Scientist: What is the target, and where on it does the binder sit?

Colleague: It is a 2-aminoadipate transaminase from Pseudomonadota, or possibly one domain of it. Transaminases move amino groups between molecules. The chain we are working with is this.

Target sequence: MFIWLTLPDFMDSVDLLADSLKSEKVAFIPGSAFFADRSGANSLRLSFSNSSEENIEQGIARLGRVIRQALAS

The site has two parts. One is the strand at the start of the chain, Met1 to Thr6, with the loop after it, including Leu7, Pro8 and Met11. The other is a helix running from about Glu53 to Leu71, acidic at its near end (Glu53, Glu57), greasy in the middle (Ile60, Ile67) and basic further along (Arg65, Arg68).

Scientist: And the binder we start from?

Colleague: An 83-residue minibinder.

Starting sequence: QFDLEAFFDEAAKILRRLYKILIKRLKKSKSSNYPKKIEEEWEDKNGTKYKEVFEFDGKGNAKGTLSATFNGKTQTLIIEIFQ

Predicted complex (target, then binder):
Amino acid sequence: MFIWLTLPDFMDSVDLLADSLKSEKVAFIPGSAFFADRSGANSLRLSFSNSSEENIEQGIARLGRVIRQALAS
Amino acid sequence: QFDLEAFFDEAAKILRRLYKILIKRLKKSKSSNYPKKIEEEWEDKNGTKYKEVFEFDGKGNAKGTLSATFNGKTQTLIIEIFQ
């Protein structure tokens, strides 16, 4: 199961990845990794394999906290 | 001023609800009833107007947007969920 998020264009998913791994341990693939032309800088892909509903909900809640913390700094 | 924290709070609530819908349907038989489309609009106490539009394909996928408009400016989050 994959979730593709396209964020508002002022956000950078590569910057969020560093914070996400550090603070909430949520890994995702920045969208720029899928395009040769620097497209997708404000997008990301989350992957949940063999996950329960509870693990998926926790992963989304953790990502939400990462985004909040990035906006607060 | 546009409240970006409130925007992502609404997004987190939507993502959790979308997951509950999709996970329940995947655990149930194909005969489970769930919406084909969700479309709602609301306004918060600060005057920000939200619009959510999500479509479900009946195969466990969903896609759509959450938009927030404040002082004539709109920010949009695109959400796509795939099996």

Its first helix lies against the target's helix and strand. Its last strand, around residues 75 to 82, runs beside the target's first strand and is joined to it by backbone hydrogen bonds. Everything here is computational: the structures are modelled, and each verdict comes from a structure prediction model's view of the interface, not from an assay. Whether any of these designs really binds is unknown.

Scientist: Round 1 is Leu77 to Asn, in the binder's last strand. Affinity-enhancing, affinity-reducing or affinity-neutral?

Colleague: Affinity-reducing by prediction, and by a large margin. Leu77 rests against the target's Leu7. With Asn there, the model no longer settles on a placement it trusts. Probably a polar side chain is a poor partner for that greasy spot. The parent sequence stays as it was.

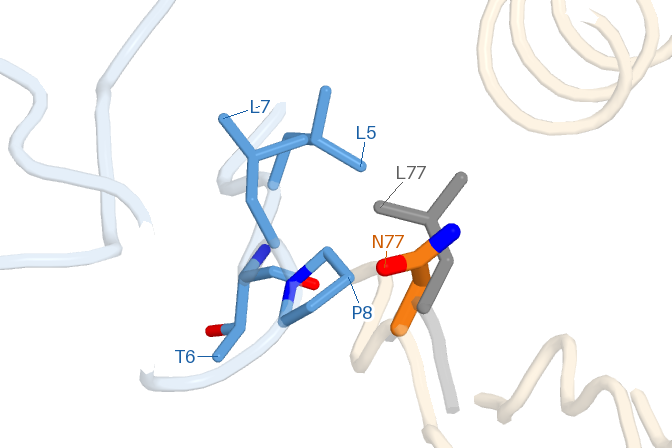
Leu77 to Asn, with the old side chain in gray, the new one in orange and target residues Leu5, Thr6, Leu7 and Pro8 in blue. Here and below, any dashes link polar atoms that lie close in one sampled model; a bond that most other predictions lack is treated as absent in the text.

Scientist: Round 2 is on the first helix: Phe8 to Leu. Should it be considered a gain-of-binding variant?

Colleague: No, it is predicted to lose binding, plainly though not drastically. Phe8 touches the target's Leu7 and Ile67, while Leu8 reaches only Ile67. The smaller side chain presumably covers less of the greasy surface. The parent sequence is unchanged.

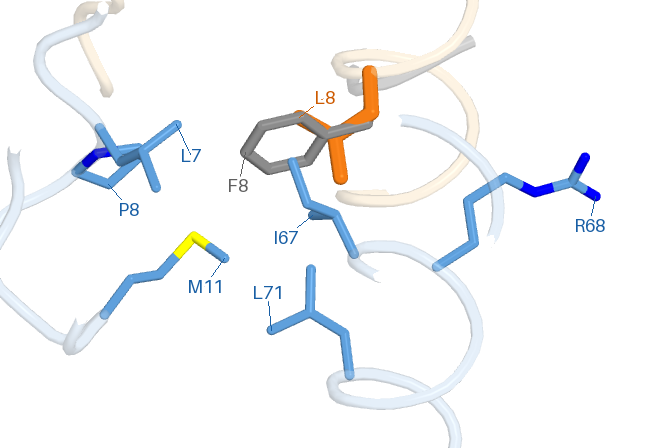
Phe8 to Leu, near target residues Leu7, Ile67 and Leu71.

Scientist: In round 3, does Leu15 to Ile, further along that helix, make the binder stick better?

Colleague: Yes, the predicted binding improves, so Ile15 joins the parent sequence. Both side chains touch the target's Ile3 and Ile60, so the direct contacts don't explain the gain. The one listed difference is nearby, where the binder's Lys20 now forms a salt bridge with the target's Glu53.

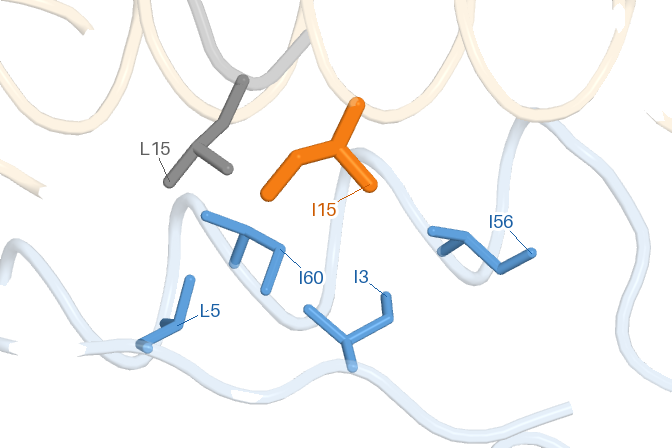
Leu15 to Ile, near target residues Ile3 and Ile60.

Scientist: Round 4 is Glu5 to Asp. How would you categorise it?

Colleague: Affinity-neutral, as modelled. Glu5 touches the target's Arg65 and Arg68 and has a salt bridge with Arg68. Asp5 gives up Arg65 but keeps the salt bridge, and keeping the negative charge may be why little changes. The parent sequence retains Glu5.

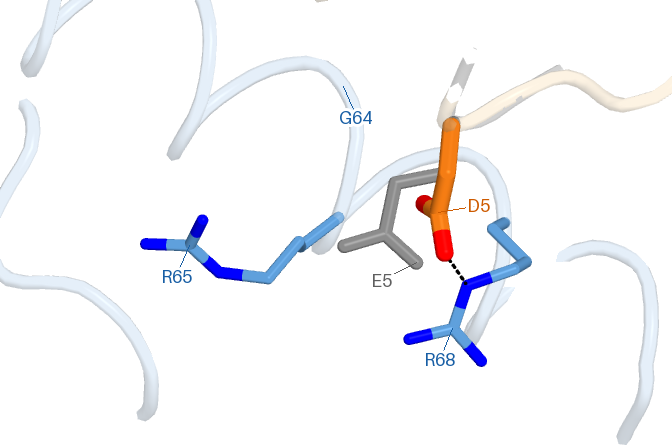
Glu5 to Asp, near target residues Arg65 and Arg68.

Scientist: Round 5 combines Lys20 to Arg, Leu77 to Arg, Ile79 to Val and Phe82 to Lys. Is it a gain of binding?

Colleague: No, a large predicted loss, again without a trustworthy placement. Before the change, Lys20 pairs with the target's Glu53, Leu77 sits on Leu7, Ile79 sits on Leu5, and residue 82 bonds to the target's Phe2 through its backbone. The round can't divide the blame, but a charged Arg77 beside Leu7 is a likely contributor, given what Asn did there. None of the four is kept.

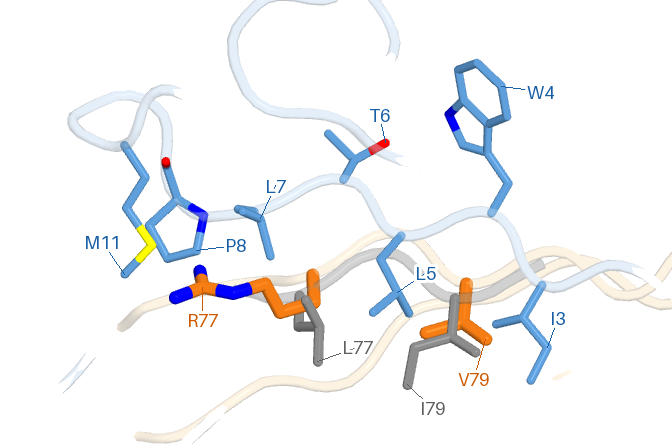
Leu77 to Arg and Ile79 to Val, laid onto the earlier design's pose, near target residues Leu5 and Leu7.

Scientist: Round 6 is Tyr19 to Ile, Ala62 to Gln, Ala68 to Glu and Ile78 to Thr. Does binding get better?

Colleague: No, much worse in the prediction. Ile19 keeps the target's Met1 and Ile56 and adds Ile3 and Ile60, but loses Glu53. Thr78 keeps its backbone hydrogen bond to the target's Thr6 but no longer rests against that residue. Residues 62 and 68 touch nothing on the target before or after. Elsewhere, Glu5 loses its salt bridge with Arg68 while the binder's Asp9 gains one. The combination hides which substitution matters most, and the parent sequence stands.

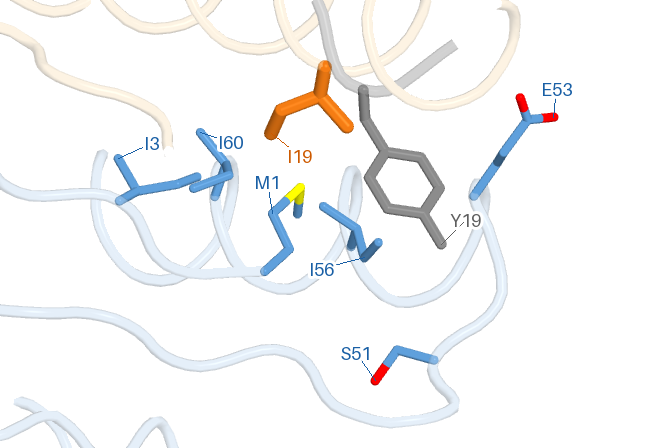
Tyr19 to Ile, near target residues Met1, Glu53 and Ile56.

Scientist: Round 7 is Leu4 to Ala, Lys49 to Thr and Phe82 to Tyr. Which category?

Colleague: Affinity-enhancing, as predicted, and all three enter the parent sequence. Leu4 sits on the target's Met11 and Leu71; Ala4 touches Ile67 and Arg68 instead, and the binder's own Phe2 takes over Met11 and Leu71. Perhaps the smaller Ala leaves room for that. Tyr82 keeps the backbone hydrogen bond to the target's Phe2 and adds contact with Trp4. Residue 49 is away from the target. The gain belongs to the set, not to any one member.

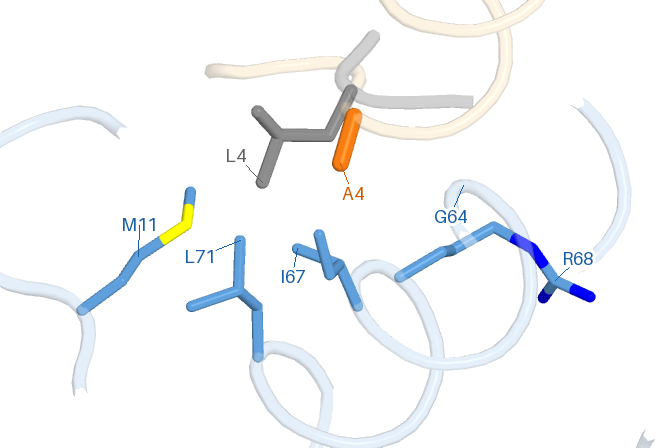
Leu4 to Ala, near target residues Met11, Ile67, Arg68 and Leu71.

Scientist: Round 8 is Ala4 to Met, Lys13 to Ser, Leu77 to Tyr and Glu80 to Tyr. Should we count it as a gain?

Colleague: No, it is a large predicted loss, and the model can't place the complex reliably. In the parent sequence, Ala4 touches Ile67 and Arg68, Lys13 only grazes Glu57, Leu77 sits on Leu5 and Leu7, and Glu80 bonds through its backbone to Trp4 and rests against it. Tyr77, larger and more polar than Leu, may be part of the trouble, but the round doesn't isolate it. The parent sequence is untouched.

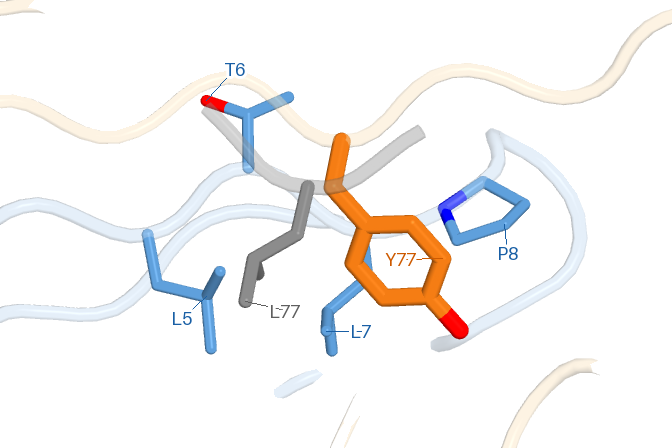
Leu77 to Tyr, near target residues Leu5 and Leu7.

Scientist: Round 9 is Phe8 to Val, Lys20 to Asn and Leu77 to Tyr. Does this make the binder stick better?

Colleague: No, predicted binding is far worse, and the placement is again unreliable. Phe8 had covered the target's Leu7, Gly64 and Ile67, and Lys20 had paired with Glu53. Val is smaller than Phe, and Asn carries no charge to offer Glu53, so either could hurt alongside Tyr77. We can't apportion it, and nothing carries forward.

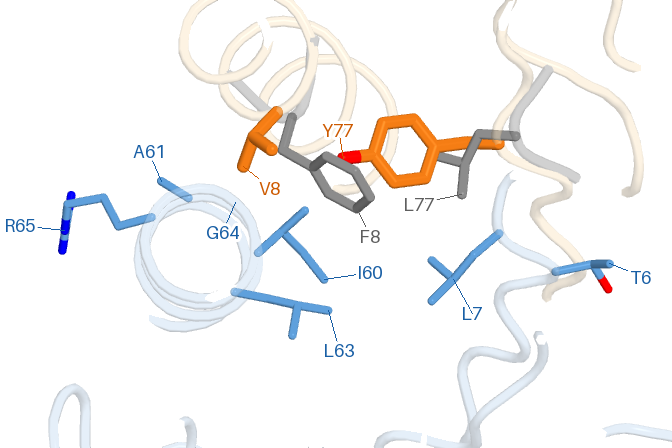
Phe8 to Val and Leu77 to Tyr, laid onto the earlier design's pose, near target residues Leu7 and Gly64.

Scientist: Round 10 is Leu77 to Phe alone, greasy for greasy. How do you categorise it?

Colleague: Affinity-reducing in the prediction, and strongly so. Phe77 still touches the target's Leu5 and Leu7 and even adds Pro8. Yet the binder's Phe2 loses Met11 and Leu71, and Ala4 trades Ile67 for Leu71. A likely reading is that the bulkier ring disturbs the fit, so being greasy isn't enough here. Leu77 stays in the parent sequence.

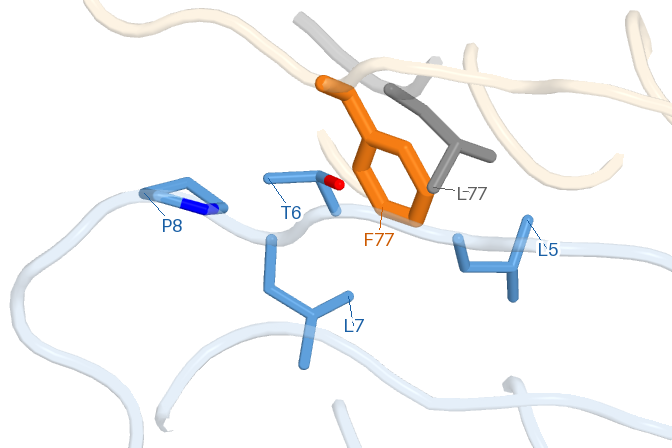
Leu77 to Phe, near target residues Leu5, Leu7 and Pro8.

Scientist: Round 11 is Glu5 to Asp, Ala12 to Val, Arg16 to Lys and Glu80 to Lys. A gain of binding?

Colleague: No, a large loss is predicted. Arg16 has salt bridges with the target's Glu53 and Glu57; Lys16 keeps its positive charge but only touches Glu57. Val12 holds on to Ile60 and loses Glu57 and Ala61. Asp5 keeps its salt bridge with Arg68, and Lys80 keeps its contacts with Trp4. The missing salt bridges are a plausible cause, though the four came together. The parent sequence stays.

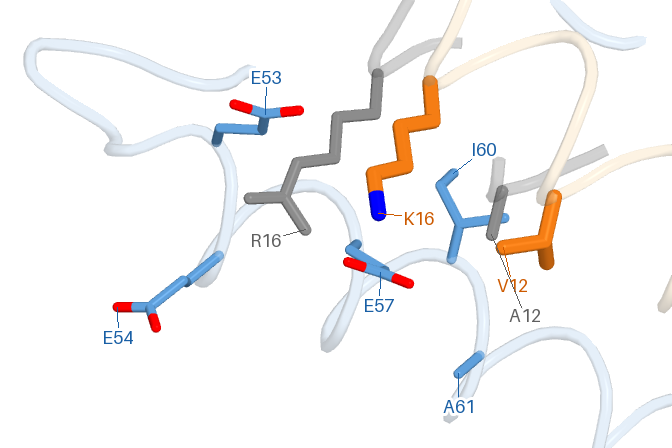
Arg16 to Lys and Ala12 to Val, near target residues Glu53, Glu57, Ile60 and Ala61.

Scientist: Round 12 is Arg16 to Ile by itself. Does it improve sticking?

Colleague: No, the model has it much worse. Ile16 touches Glu53 and Ile56, but both salt bridges, to Glu53 and Glu57, are gone. An uncharged side chain can't answer two acidic residues, which probably accounts for much of the loss. Arg16 is retained.

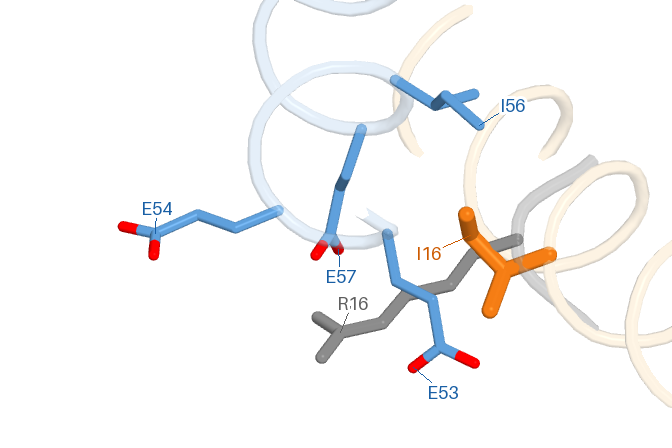
Arg16 to Ile, near target residues Glu53, Ile56 and Glu57.

Scientist: Round 13 is Ala4 to Leu, Gln75 to Tyr, Ile78 to Thr and Ile79 to Leu. Enhancing, reducing or neutral?

Colleague: Affinity-reducing, with a large predicted drop. Leu4 goes back to Met11 and Leu71, and the binder's Phe2 loses both, as if the two compete for one spot. Tyr75 swaps the target's Pro8 for Phe10. Thr78 keeps its backbone bond to Thr6 but not the side-chain contact, and Leu79 has only a light touch on the strand. No single culprit can be named, and the parent sequence holds.

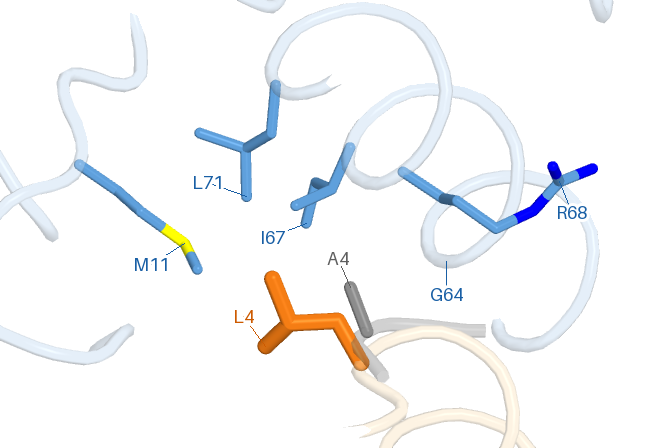
Ala4 to Leu, near target residues Met11, Ile67, Arg68 and Leu71.

Scientist: Round 14 is Thr76 to Phe, in the last strand. Is it a gain-of-binding variant?

Colleague: No, binding is predicted to be neutral. Both Thr76 and Phe76 only skim the target's Thr6, Leu7 and Pro8. The side chain is probably too marginal to the interface for its size to count. Thr76 remains.

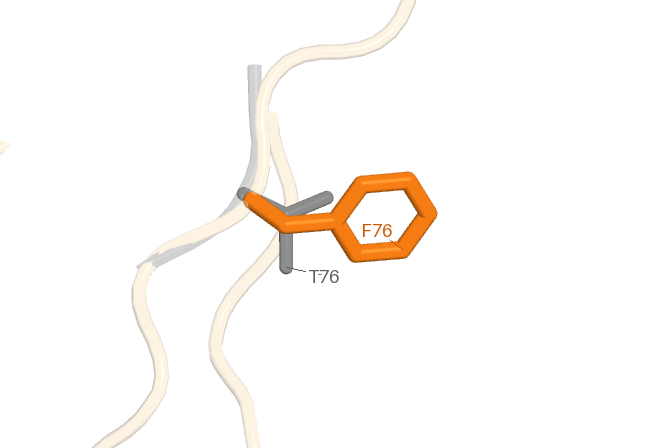
Thr76 to Phe, with no target residue close enough to be drawn.

Scientist: Round 15 is Glu5 to Ala, Phe8 to Leu, Ile15 to Val and Ile78 to Met. Better sticking?

Colleague: No, predicted binding is plainly worse. Ala5 still touches Arg68 but has no charge for a salt bridge. Leu8 is left with a faint contact on Ile67, and Val15 keeps Ile60 but loses Ile3. Met78 preserves its contacts with Thr6. Leu8 also lost on its own earlier, so it may contribute, but the shares are unknown. The parent sequence is unchanged.

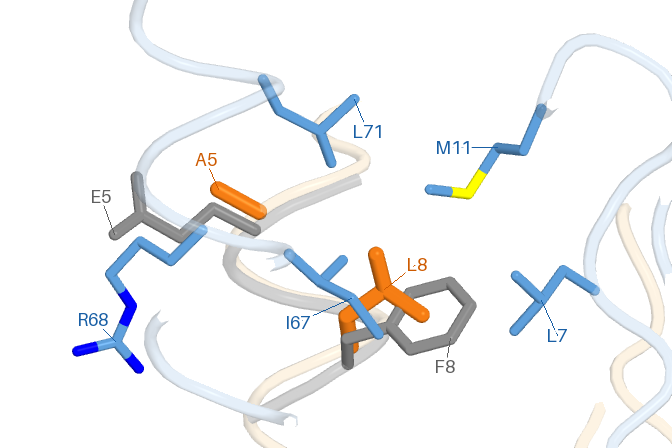
Phe8 to Leu and Glu5 to Ala, with the old binder laid onto the new pose, near target residues Leu7, Ile67 and Arg68.

Scientist: Round 16 is Lys13 to Asn, Lys20 to Tyr, Leu77 to Val and Ile79 to Phe. Which category?

Colleague: Affinity-reducing, a large effect in the model, and the binder shifts on the target. Tyr20 loses Glu53 altogether, Asn13 loses its slight contact with Glu57, and Val77 keeps Leu7 but not Leu5. Phe79 still meets Leu5. Losing the positive charge opposite Glu53 is one likely factor among several. None is adopted.

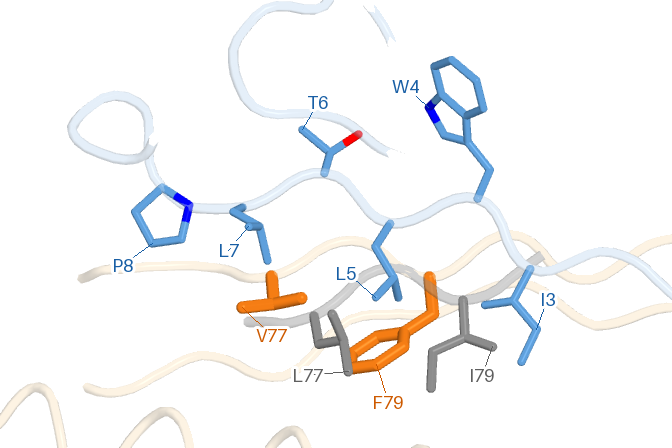
Leu77 to Val and Ile79 to Phe, near target residues Leu5 and Leu7.

Scientist: Round 17 is Lys20 to Arg, Tyr34 to Leu, Glu43 to Thr and Ala62 to Pro. A gain of binding?

Colleague: Yes, a gain is predicted, and all four join the parent sequence. Arg20 keeps the salt bridge with Glu53, as its positive charge allows. The other three sites don't touch the target. Phe8 gains Leu63, while Leu77 loses Leu5. These contacts don't really explain the improvement, and no one substitution can claim it.

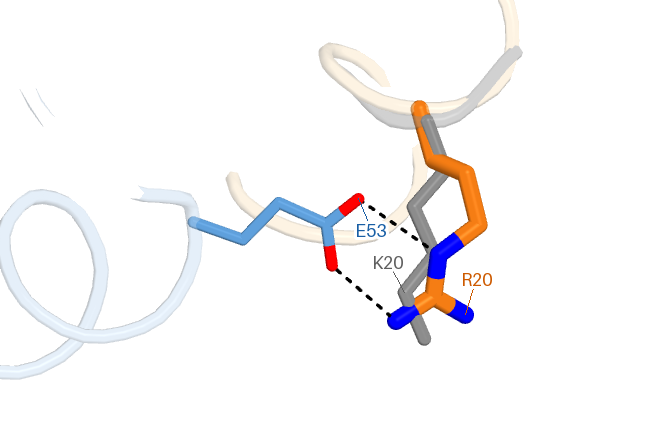
Lys20 to Arg, near target residue Glu53.

Scientist: Round 18 is Phe2 to His, Ala12 to Leu and Lys13 to Ile. Does the binder stick better?

Colleague: No, much worse, according to the prediction. His2 loses both Met11 and Leu71, perhaps because it is more polar than Phe. Leu12 keeps Ile60 and gains Gly64 but gives up Glu57, and Ile13 touches nothing. Ala4 also leaves Ile67 and Arg68 for Leu71. The three can't be separated, and the parent sequence stays.

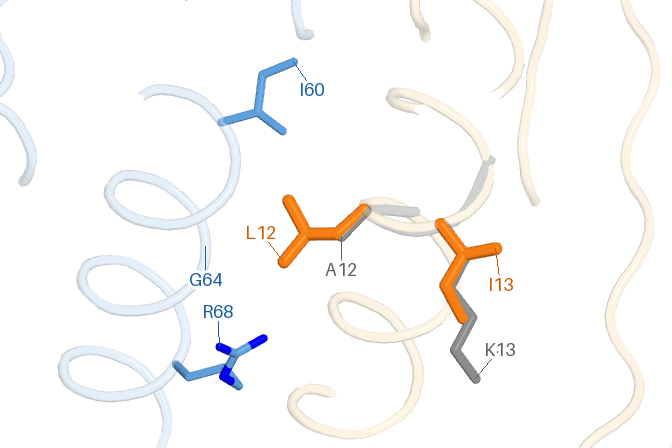
Ala12 to Leu and Lys13 to Ile, with the old binder laid onto the new pose, near target residues Ile60 and Gly64.

Scientist: Round 19 is Glu5 to Asn, Phe8 to Met, Ile15 to Met and Tyr82 to Asp. How does it categorise?

Colleague: Affinity-reducing, by a wide predicted margin. Asn5 touches Arg68 but, being uncharged, has no salt bridge. Met8 keeps only Ile67 of Phe8's four contacts, Met15 loses Ile3, and Asp82 keeps just its backbone bond to the target's Phe2. Several contacts weaken at once, so the blame is shared or unknown. The parent sequence is not replaced.

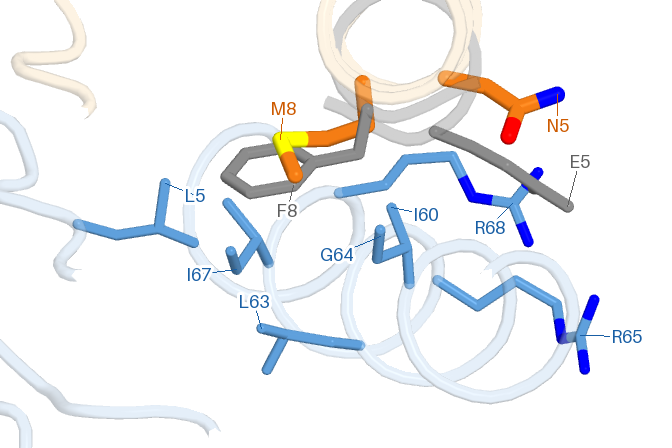
Phe8 to Met and Glu5 to Asn, near target residues Leu63, Gly64, Ile67 and Arg68.

Scientist: So which sequence stands as the overall best?

Colleague: The one from round 17. It carries Leu4 to Ala, Leu15 to Ile, Lys20 to Arg, Tyr34 to Leu, Glu43 to Thr, Lys49 to Thr, Ala62 to Pro and Phe82 to Tyr, and is predicted to bind far better than the starting design.

Final sequence: QFDAEAFFDEAAKIIRRLYRILIKRLKKSKSSNLPKKIEEEWTDKNGTTYKEVFEFDGKGNPKGTLSATFNGKTQTLIIEIYQ

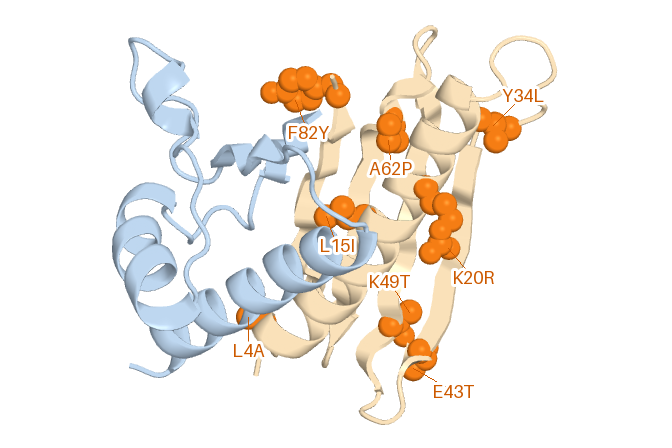
The whole final complex, with the target in pale blue, the binder in pale orange and the side chains that differ from the start as orange spheres.

Scientist: What does this target want from a binder?

Colleague: The predictions favor a strand that pairs with the target's first strand and a helix whose side chains match the target's helix. In the strand, position 77 is the strictest. Leu is favored against Leu7; Asn and Phe each fail badly alone, and Arg, Tyr and Val appear only in losing sets. Ile78 and Ile79 also look worth keeping, though their replacements were never tested singly. Position 76 seems tolerant.

Scientist: And the helix?

Colleague: Arg16 is the clearest charge requirement, facing Glu53 and Glu57: Ile alone is far worse, and Lys falls in a losing set. Position 20 favors a positive charge for Glu53, as Lys or Arg. Position 5 favors a negative charge for Arg68; Asp is about as good as Glu, while Ala and Asn occur only in losing sets. Phe8 should stay large and aromatic, since Leu alone is worse. Ile15 is favored over Leu, for reasons the contacts don't show.

Scientist: What about the start of the chain, and what should be avoided?

Colleague: A small Ala4 beside an aromatic Phe2 looks favorable over Met11 and Leu71, with the caution that this evidence comes from combined substitutions. What the predictions disfavor is polar, charged or bulkier side chains at 77, loss of positive charge opposite the two glutamates, and trimming Phe8.